# Fitting a minibinder to a bacterial nucleotidyl transferase domain

How do you cover a surface that is greasy in one place and highly charged right beside it? This site, on a bacterial polymerase nucleotidyl transferase domain-containing protein, puts leucines, isoleucines and a phenylalanine next to a cluster of aspartates, with arginines and a glycine-containing loop nearby. Nonpolar groups benefit from being buried, while charged groups need compensation for the water they lose.

The target sequence: MGIDEKLREEIIQRVTSVSRPDRIILFGSAATGGMTRDSDIDLLIIKTKLANPREERRQIRESLRSLGYPFDILLMTMEHFEESKNVIGGIAYPASKYGRVIYEAA

The starting binder, a helical protein of 79 residues: QQQQQQLQQAAKALKAAVALMKDEIELQDEVQYYKRKLKKYLKKKDYPKAIKALKQAKAILAKSKSKKVKKILKKLKKL

Predicted structure:
Amino acid sequence: MGIDEKLREEIIQRVTSVSRPDRIILFGSAATGGMTRDSDIDLLIIKTKLANPREERRQIRESLRSLGYPFDILLMTMEHFEESKNVIGGIAYPASKYGRVIYEAA
Amino acid sequence: QQQQQQLQQAAKALKAAVALMKDEIELQDEVQYYKRKLKKYLKKKDYPKAIKALKQAKAILAKSKSKKVKKILKKLKKL
């Protein structure tokens, strides 16, 4: 019920073709096995700096468009993620606790 | 029904808050995410999940430095 390996690899390849994230975290129903074809795929894109997040999100969403799923794309600095990942509230906590890290830069 | 109307009012308040958060892009994006979840679960009449999404959005609004956003949060806490 989660995403299969081919879809995971496609997401990684497409996101990294237009962005240079430090980490990509899959969260929500796609991470917990409750996904259907109509489910959102929730992606948290973590970067050291966010210079132009609206444009970057647009580019990421466009790179993923042909995969046939609705994507929710959120961008966050590593600093914000680390400060928030243990605090209930917001996105960082559920992404950290129940999400799947699908990509991490070396 | 009463809960549905309160949650619909909350969704409208979150929309107003999002419009005010242009300088707090990360927080704005997080509120928008939970606003979308709130509306999705309201359409499905899944009120427990809608209430959970609203709680998450309120916690994010509390982090805003905007006085106008904090006024909206006060209104949300009264719902």
């Amino acid at each position: 019920m989660g995403i299969d390996e081919k879809l995971r690899e496609e997401i990684i390849q497409r996101v990294t073709s237009v962005s240079r994230p430090d980490r990509i975290i899959l969260f929500g129903s796609a991470a917990t096995g409750g996904m259907t074809r109509d489910s959102d795929i929730d992606l948290l894109i973590i970067k050291t700096k966010l210079a132009n997040p609206r444009e970057e999100r647009r580019q990421i969403r466009e790179s993923l468009r042909s995969l046939g799923y609705p994507f929710d794309i959120l961008l966050m600095t590593m600093e914000h993620f680390e400060e928030s990942k243990n605090v209930i509230g917001g996105i960082a906590y559920p992404a950290s606790k129940y999400g799947r890290v699908i990509y991490e830069a070396a | 029904q009463q809960q549905q109307q309160q949650l619909q009012q909350a969704a409208k308040a979150l929309k107003a808050a999002v419009a005010l958060m242009k300088d707090e892009i990360e927080l704005q994006d997080e509120v928008q995410y939970y606003k979308r979840k709130l509306k999705k679960y309201l359409k499905k009449k899944d009120y427990p999940k809608a209430i959970k999404a609203l709680k998450q959005a309120k916690a994010i609004l509390a982090k805003s430095k905007s006085k106008k956003v904090k006024k909206i949060l006060k209104k949300l806490k009264k719902l």

Every structure and every effect on binding described here is a computational prediction, not a measurement.

At the start, the binder's helix 2 lies across the site, with E26 near target T77 and H80, Y33 against target F27, L74 and I91, and R36 and K37 facing the aspartates. Helix 3 meets the target loop at G89 and G90. Each trial edits the running best, initially this starting design, and is compared with it.

## Trial 1: E26→G/Y34→N/K40→Q/A59→L

With these four edits, the design is predicted to bind far worse. Binder E26 normally hydrogen-bonds to target T77 and H80, while Y34 rests against target G90 and I91. Glycine has no side chain and tends to loosen helices, and asparagine offers much less surface than tyrosine. Either could hurt, but the variant has no reliable pose to confirm it.

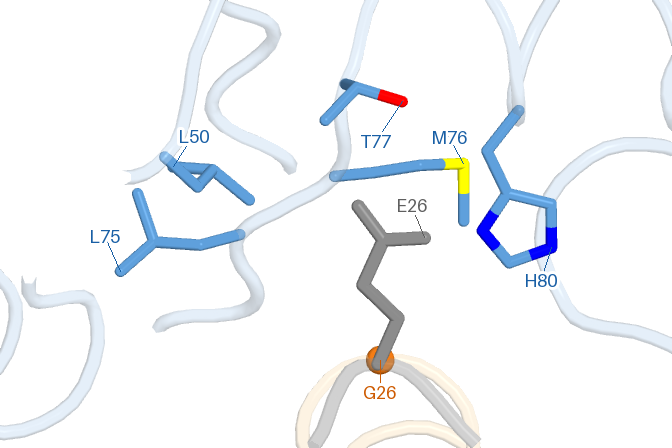
E26→G near target L50, T77 and H80, with the old side chain in gray, the new residue in orange and target residues in blue. Here and below, any dashes link polar atoms that lie close in one sampled model; the text goes by what most predictions agree on, which may be fewer bonds.

## Trial 2: K37→N/A59→Y

Predicted affinity falls with this pair. Binder K37 forms salt bridges with target D40, D42 and D72, whereas the shorter, neutral asparagine makes no lasting contact. Binder Y33 also loses its hydrogen bond to target D42. The new Y59 does lean on target G89, but that apparently cannot make up for removing a positive charge from the acidic cluster.

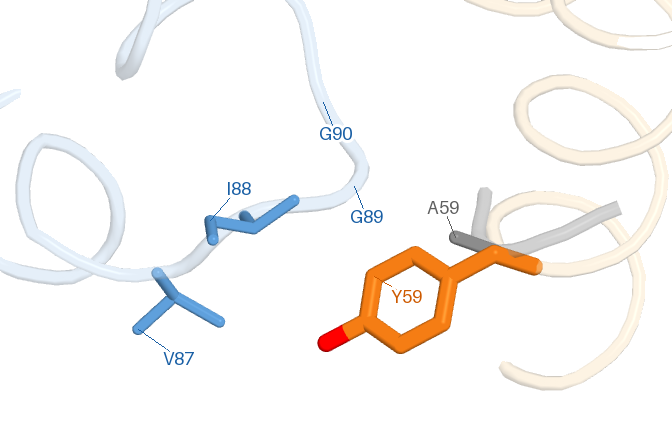
A59→Y beside target V87, I88, G89 and G90.

## Trial 3: E30→D/Q56→K/V69→L

This combination is predicted to bind worse, and its placement on the target is uncertain. In the running best, binder E30 hydrogen-bonds to the backbone of target I91, and Q56 to the backbone of target G89 and G90. Aspartate may fall short, and lysine may not reproduce glutamine's geometry. Binder V69 has no steady target contact to lose.

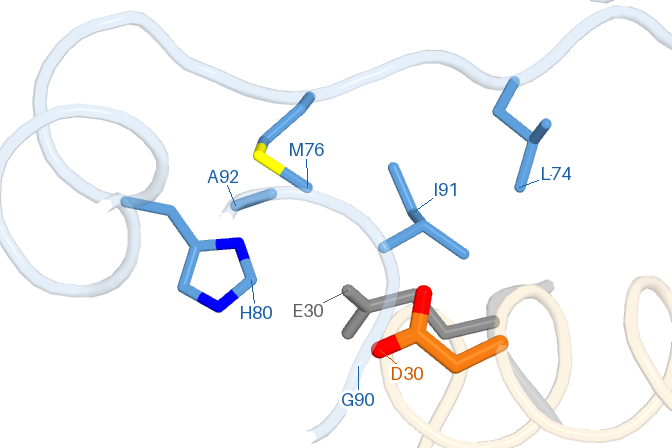
E30→D with target M76, H80 and I91.

## Trial 4: Y33→K/Y34→V

Replacing both tyrosines makes predicted affinity fall sharply. Binder Y33 sits among target F27, D42, D72, L74 and I91, and Y34 covers target G90 and I91. No dependable pose emerges for the variant. Lysine might seem a match for the aspartates, but it and valine probably cannot replace the broad surfaces of the rings.

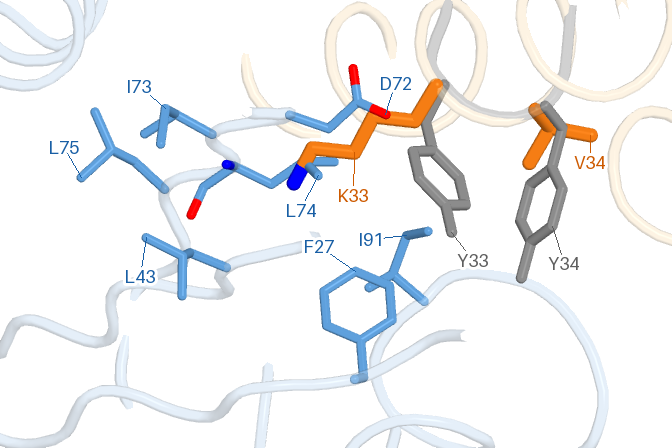
Y33→K/Y34→V laid onto the earlier design's pose, near target F27, D72, L74 and I91.

## Trial 5: E26→D/K37→I/K63→T

The design carrying these edits is predicted to bind much worse. Isoleucine cannot form the salt bridges that binder K37 makes with the target aspartates, and shortening E26 may pull it away from target T77 and H80. Binder K63 only grazes the target beforehand. The lost charge at position 37 echoes trial 2, though without a trustworthy pose the cause remains an inference.

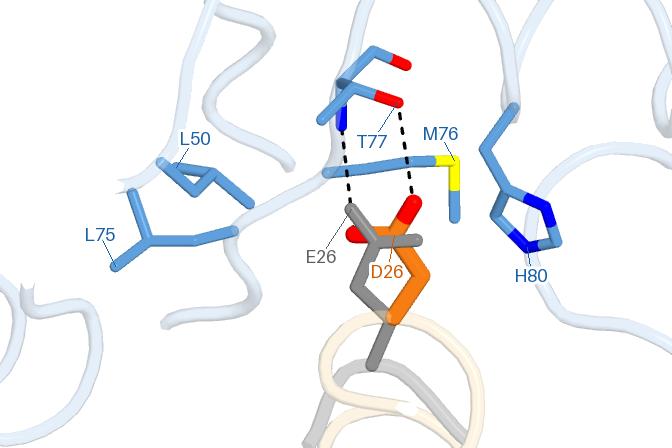
E26→D beside target L50, T77 and H80.

## Trial 6: I25→D/D29→L/R36→N/I60→N

Together, these edits lower predicted affinity. Binder I25 and I60, which touch target P53 and G90 respectively, both become polar. The edits also remove the charges that pair binder D29 with target R57 and binder R36 with target D72. The new contacts cannot be established, and no single edit can be blamed.

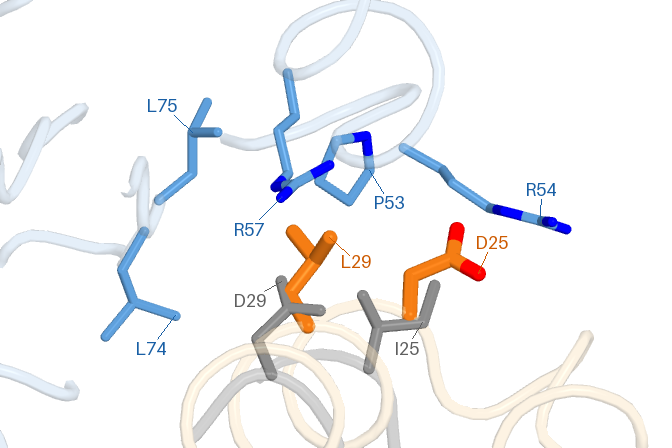
D29→L/I25→D near target P53, R54 and R57.

## Trial 7: E30→Y/Y34→G/Q56→A/I60→N

Predicted affinity drops steeply for this set. All four original binder residues engage the target stretch from G89 to I91, through packing or hydrogen bonds to its backbone. Changing them at once plausibly dismantles that grip, and glycine may also weaken helix 2. The model finds no convincing arrangement for the complex.

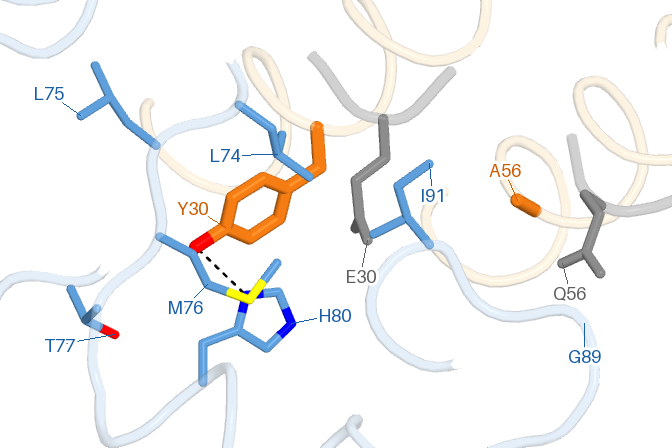
E30→Y/Q56→A with target M76, H80, G89 and I91.

## Trial 8: I25→Y/D29→Y

Two new tyrosines leave predicted affinity about the same. Binder Y25 keeps the contact with target P53 and extends to R54, which also gains a hydrogen bond from the backbone of binder K22. Binder Y29 lies against target R57 in place of the salt bridge. This edge of the site seems tolerant, but the starting design remains the running best.

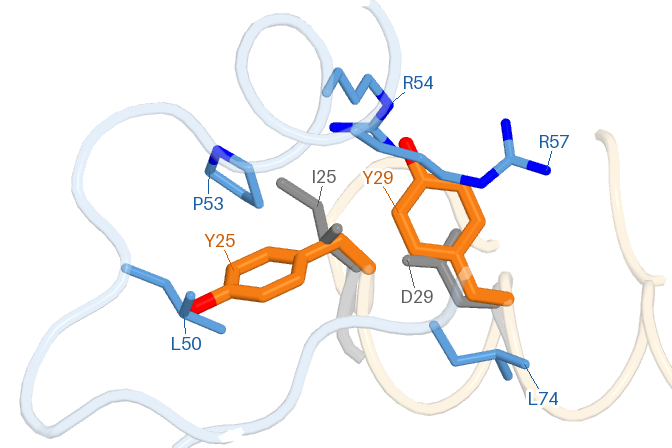
I25→Y/D29→Y beside target P53, R54 and R57.

## Trial 9: I25→R/E26→V/E30→D/Y33→Q

This variant is predicted to bind worse. Valine cannot make the side-chain hydrogen bonds of binder E26 to target T77 and H80, aspartate shortens the reach toward target I91, and glutamine removes the ring next to target F27 and L74. Any of these could matter, and the pose is too uncertain to choose among them.

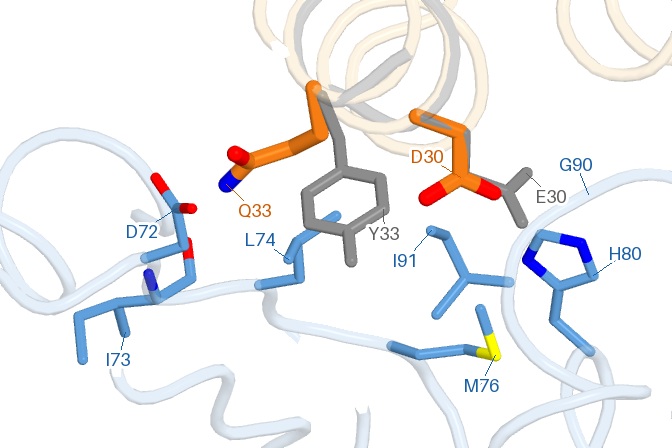
Y33→Q/E30→D laid onto the earlier design's pose, near target D72, L74 and I91.

## Trial 10: E30→W/I60→Q

The pair brings a fall in predicted affinity. Binder W30 reaches target F27, L74 and I91 but lacks glutamate's hydrogen bond to the I91 backbone, and binder Q60 gives up the packing against target G90. Although binder E26 picks up target M76, Y33 loses target I91 and Y34 loses target G90. The bulky tryptophan may gain its contacts at its neighbors' expense.

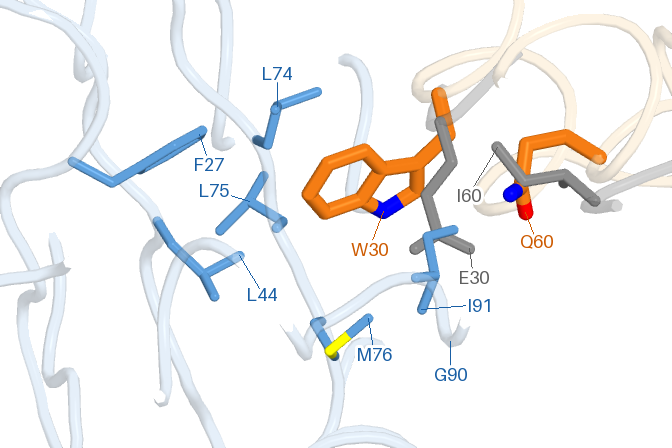
E30→W/I60→Q with target F27, L74, G90 and I91.

## Trial 11: E26→N/Y33→F

Predicted affinity rises, and both edits enter the running best. Binder F33 loses tyrosine's hydrogen bond to target D42 but keeps its packing and adds target I73, which suggests that the ring matters more than the hydroxyl. Binder N26 retains only the packing against target H80, while E30 now hydrogen-bonds to that histidine and touches target M76.

There are costs. Binder I25 leaves target P53, D29 loses its salt bridge to target R57, and Y34 loses its hydrogen bond to target G90. Binder R36 also comes close to the like charge of target R57. Neither edit can take the credit alone.

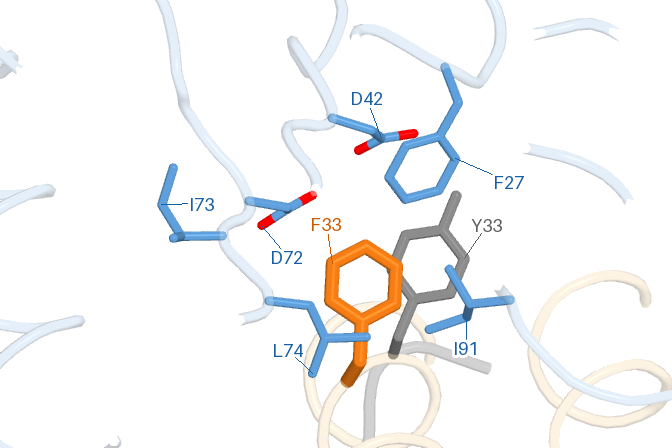
Y33→F among target F27, D42, D72, I73, L74 and I91.

## Trial 12: Q32→Y/R36→E/K37→R/Y41→R

These edits are predicted to make binding far worse. Binder R37 preserves the salt bridges, and Y32 settles against target R57. However, E36 loses arginine's contacts with target R57 and the I73 backbone, and R41 loses tyrosine's hydrogen bond to target D40. Binder I25 and N26 gain contacts while E30, F33 and I60 shed some. A negative charge near the target aspartates is one plausible cause.

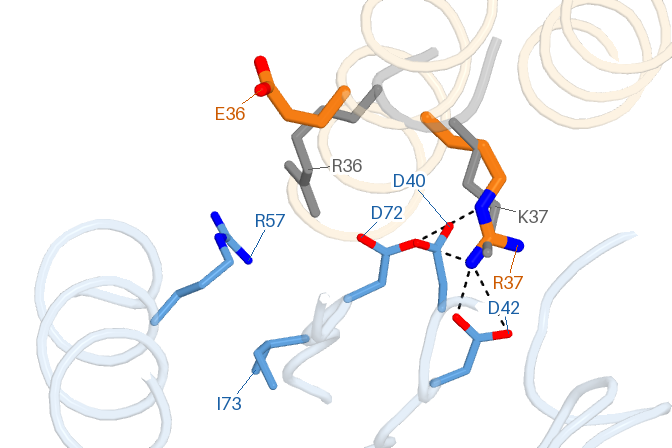
K37→R/R36→E near target D40, D42, R57 and D72.

## Trial 13: Y34→I/R36→Y/K40→T

A large fall in predicted affinity follows these three edits. In the running best, binder Y34 touches target I91, R36 hydrogen-bonds to the backbone of target I73, and K40 pairs with target D40 and D72. The variant cannot be placed reliably, but stripping positive charge from this face probably makes it a poorer match for the aspartates.

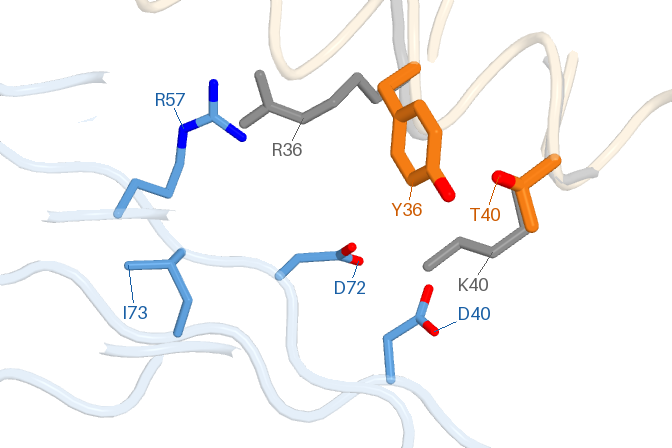
R36→Y/K40→T laid onto the earlier design's pose, with target D40, R57, D72 and I73.

## Trial 14: N26→I/F33→Y/R36→Q

The resulting design is predicted to bind worse. Binder I26 lies against target M76 and H80, Y33 regains its hydrogen bond to target D42, and D29 and Y34 recover their starting contacts. Yet binder Q36 holds nothing steadily, and E30 loses target M76 and H80. The restored hydrogen bonds apparently do not outweigh those losses.

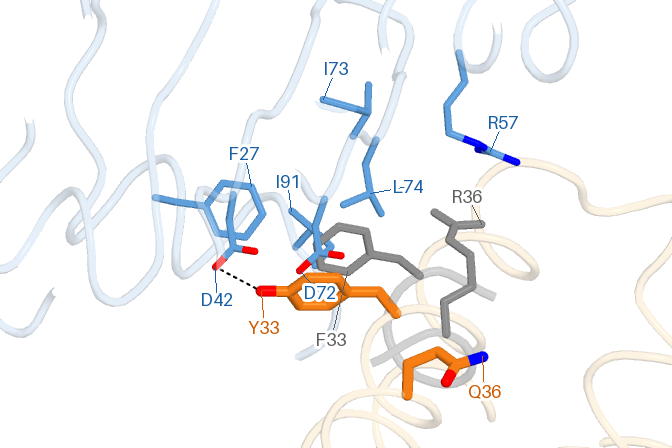
F33→Y/R36→Q with target F27, D42, R57 and I73.

## Trial 15: N26→Y/Y34→W/K37→R/K40→Y

Predicted affinity falls a long way with these four larger side chains. They replace binder residues that meet target H80, I91 and the aspartates, so crowding along helix 2 is possible. Tyrosine also cannot keep the salt bridges of binder K40. With no credible pose, both explanations stay tentative.

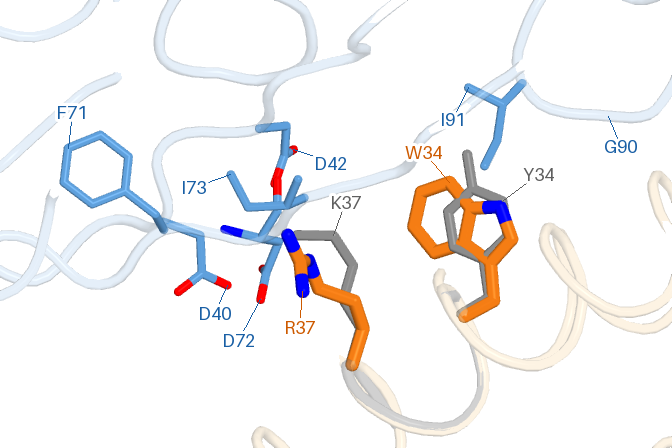
K37→R/Y34→W laid onto the earlier design's pose, near target D40, D42, D72 and I91.

## Trial 16: R36→Y/I60→V

This pair is predicted to bind far worse, and its position on the target is unresolved. Tyrosine removes the charged group of binder R36, which hydrogen-bonds to the backbone of target I73, while valine trims the side chain touching target G90. R36 has now been replaced in several losing variants, which suggests that it matters, although it never changes alone.

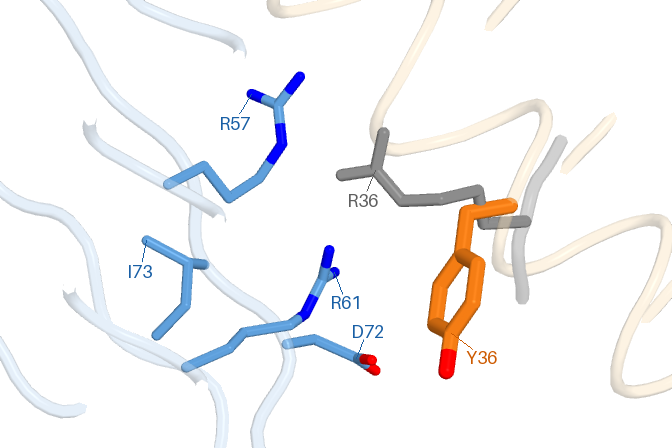
R36→Y beside target R57, R61, D72 and I73.

## Trial 17: D29→E/L61→M

Predicted affinity is essentially unchanged, so neither edit is kept. Binder D29 only brushes target L74, whereas the longer glutamate reaches target P53 and forms a salt bridge with R57. Binder I25 regains target P53, N26 hydrogen-bonds to target T77, and M61 makes no steady contact. The added contacts do not explain the flat result.

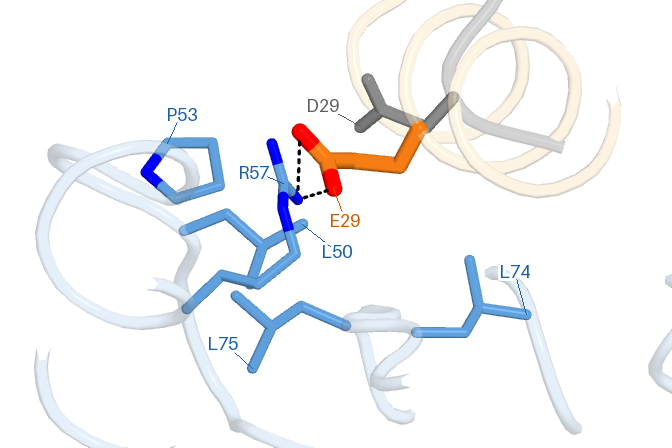
D29→E near target P53, R57 and L74.

## Trial 18: Q6→I/V18→A/D29→E/A59→P

This set is predicted to bind better and becomes the running best. Binder E29, I25 and N26 gain the same contacts as in trial 17. Proline at 59 presses against target G89, which alanine only skims, while binder K63 loses its packing there. Positions 6 and 18, in the binder's helix 1, have no steady target contact before or after. Since D29→E brings no gain alongside L61→M, the other edits probably contribute, but their shares are unknown.

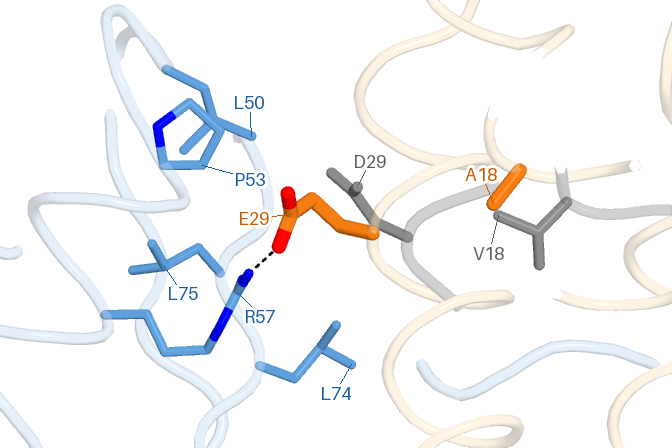
D29→E/V18→A, with target P53, R57 and L75.

## Trial 19: E29→L/K35→L/A53→R

With these edits predicted affinity rises, and all three are kept. Binder L29 trades the salt bridge with target R57 for nonpolar contact with L75, while still touching P53. Binder L35 and R53 make no steady target contact, so any effect of theirs is probably indirect.

Along helix 2, binder R36 gains a salt bridge to target D72 as K40 loses one, and both K40 and K44 engage target D38. Binder E30 and F33 lose some packing. Leucine appears to suit position 29, but it also features in the losing trial 6, so the accompanying edits seem to matter.

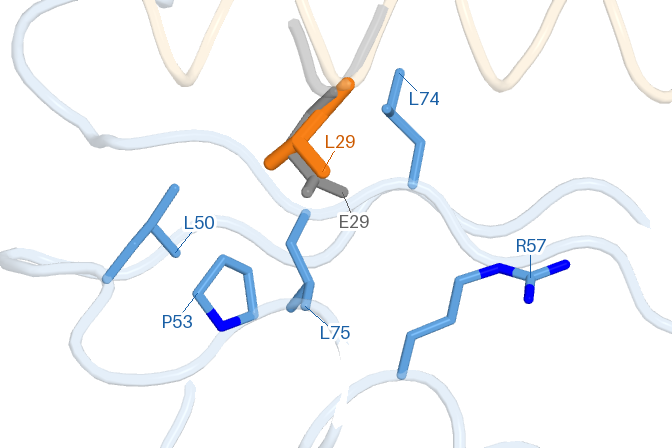
E29→L beside target P53, R57 and L75.

## The final design

The best design overall is: QQQQQILQQAAKALKAAAALMKDEINLQLEVQFYLRKLKKYLKKKDYPKAIKRLKQAKPILAKSKSKKVKKILKKLKKL

It carries Q6→I/V18→A/E26→N/D29→L/Y33→F/K35→L/A53→R/A59→P. It is predicted to bind far better than the starting design, and its interface is modelled with confidence.

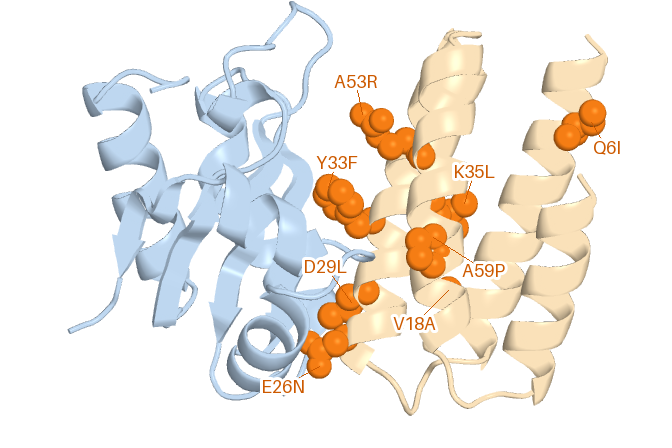
The whole final complex, with the target in pale blue, the binder in pale orange and side chains that differ from the start as orange spheres.

## What this target wants from a binder

The predictions favor a helix with an aromatic center. Binder F33 sits against target F27, L74 and I91 without needing a hydroxyl, and Y34 also covers I91. Beside them, the favored residues are positive: binder R36, K37, K40 and K44 face target D38, D40, D42 and D72.

On the other side, the best design keeps glutamate at binder position 30, long enough to reach target H80 and the I91 backbone, and uses asparagine at 26 to hydrogen-bond to target T77. Binder positions 25 and 29 are more permissive, with nonpolar side chains fitting near target P53. On helix 3, P59, I60 and K63 meet the target's glycine loop.

The predictions argue against removing positive charge at binder positions 36, 37 and 40, losing the ring at 33, or replacing E30, Y34 or I60. Every such variant fares worse, though always with several edits at once, so these are patterns and not isolated effects. An extra hydrogen bond or salt bridge does not by itself guarantee higher predicted affinity.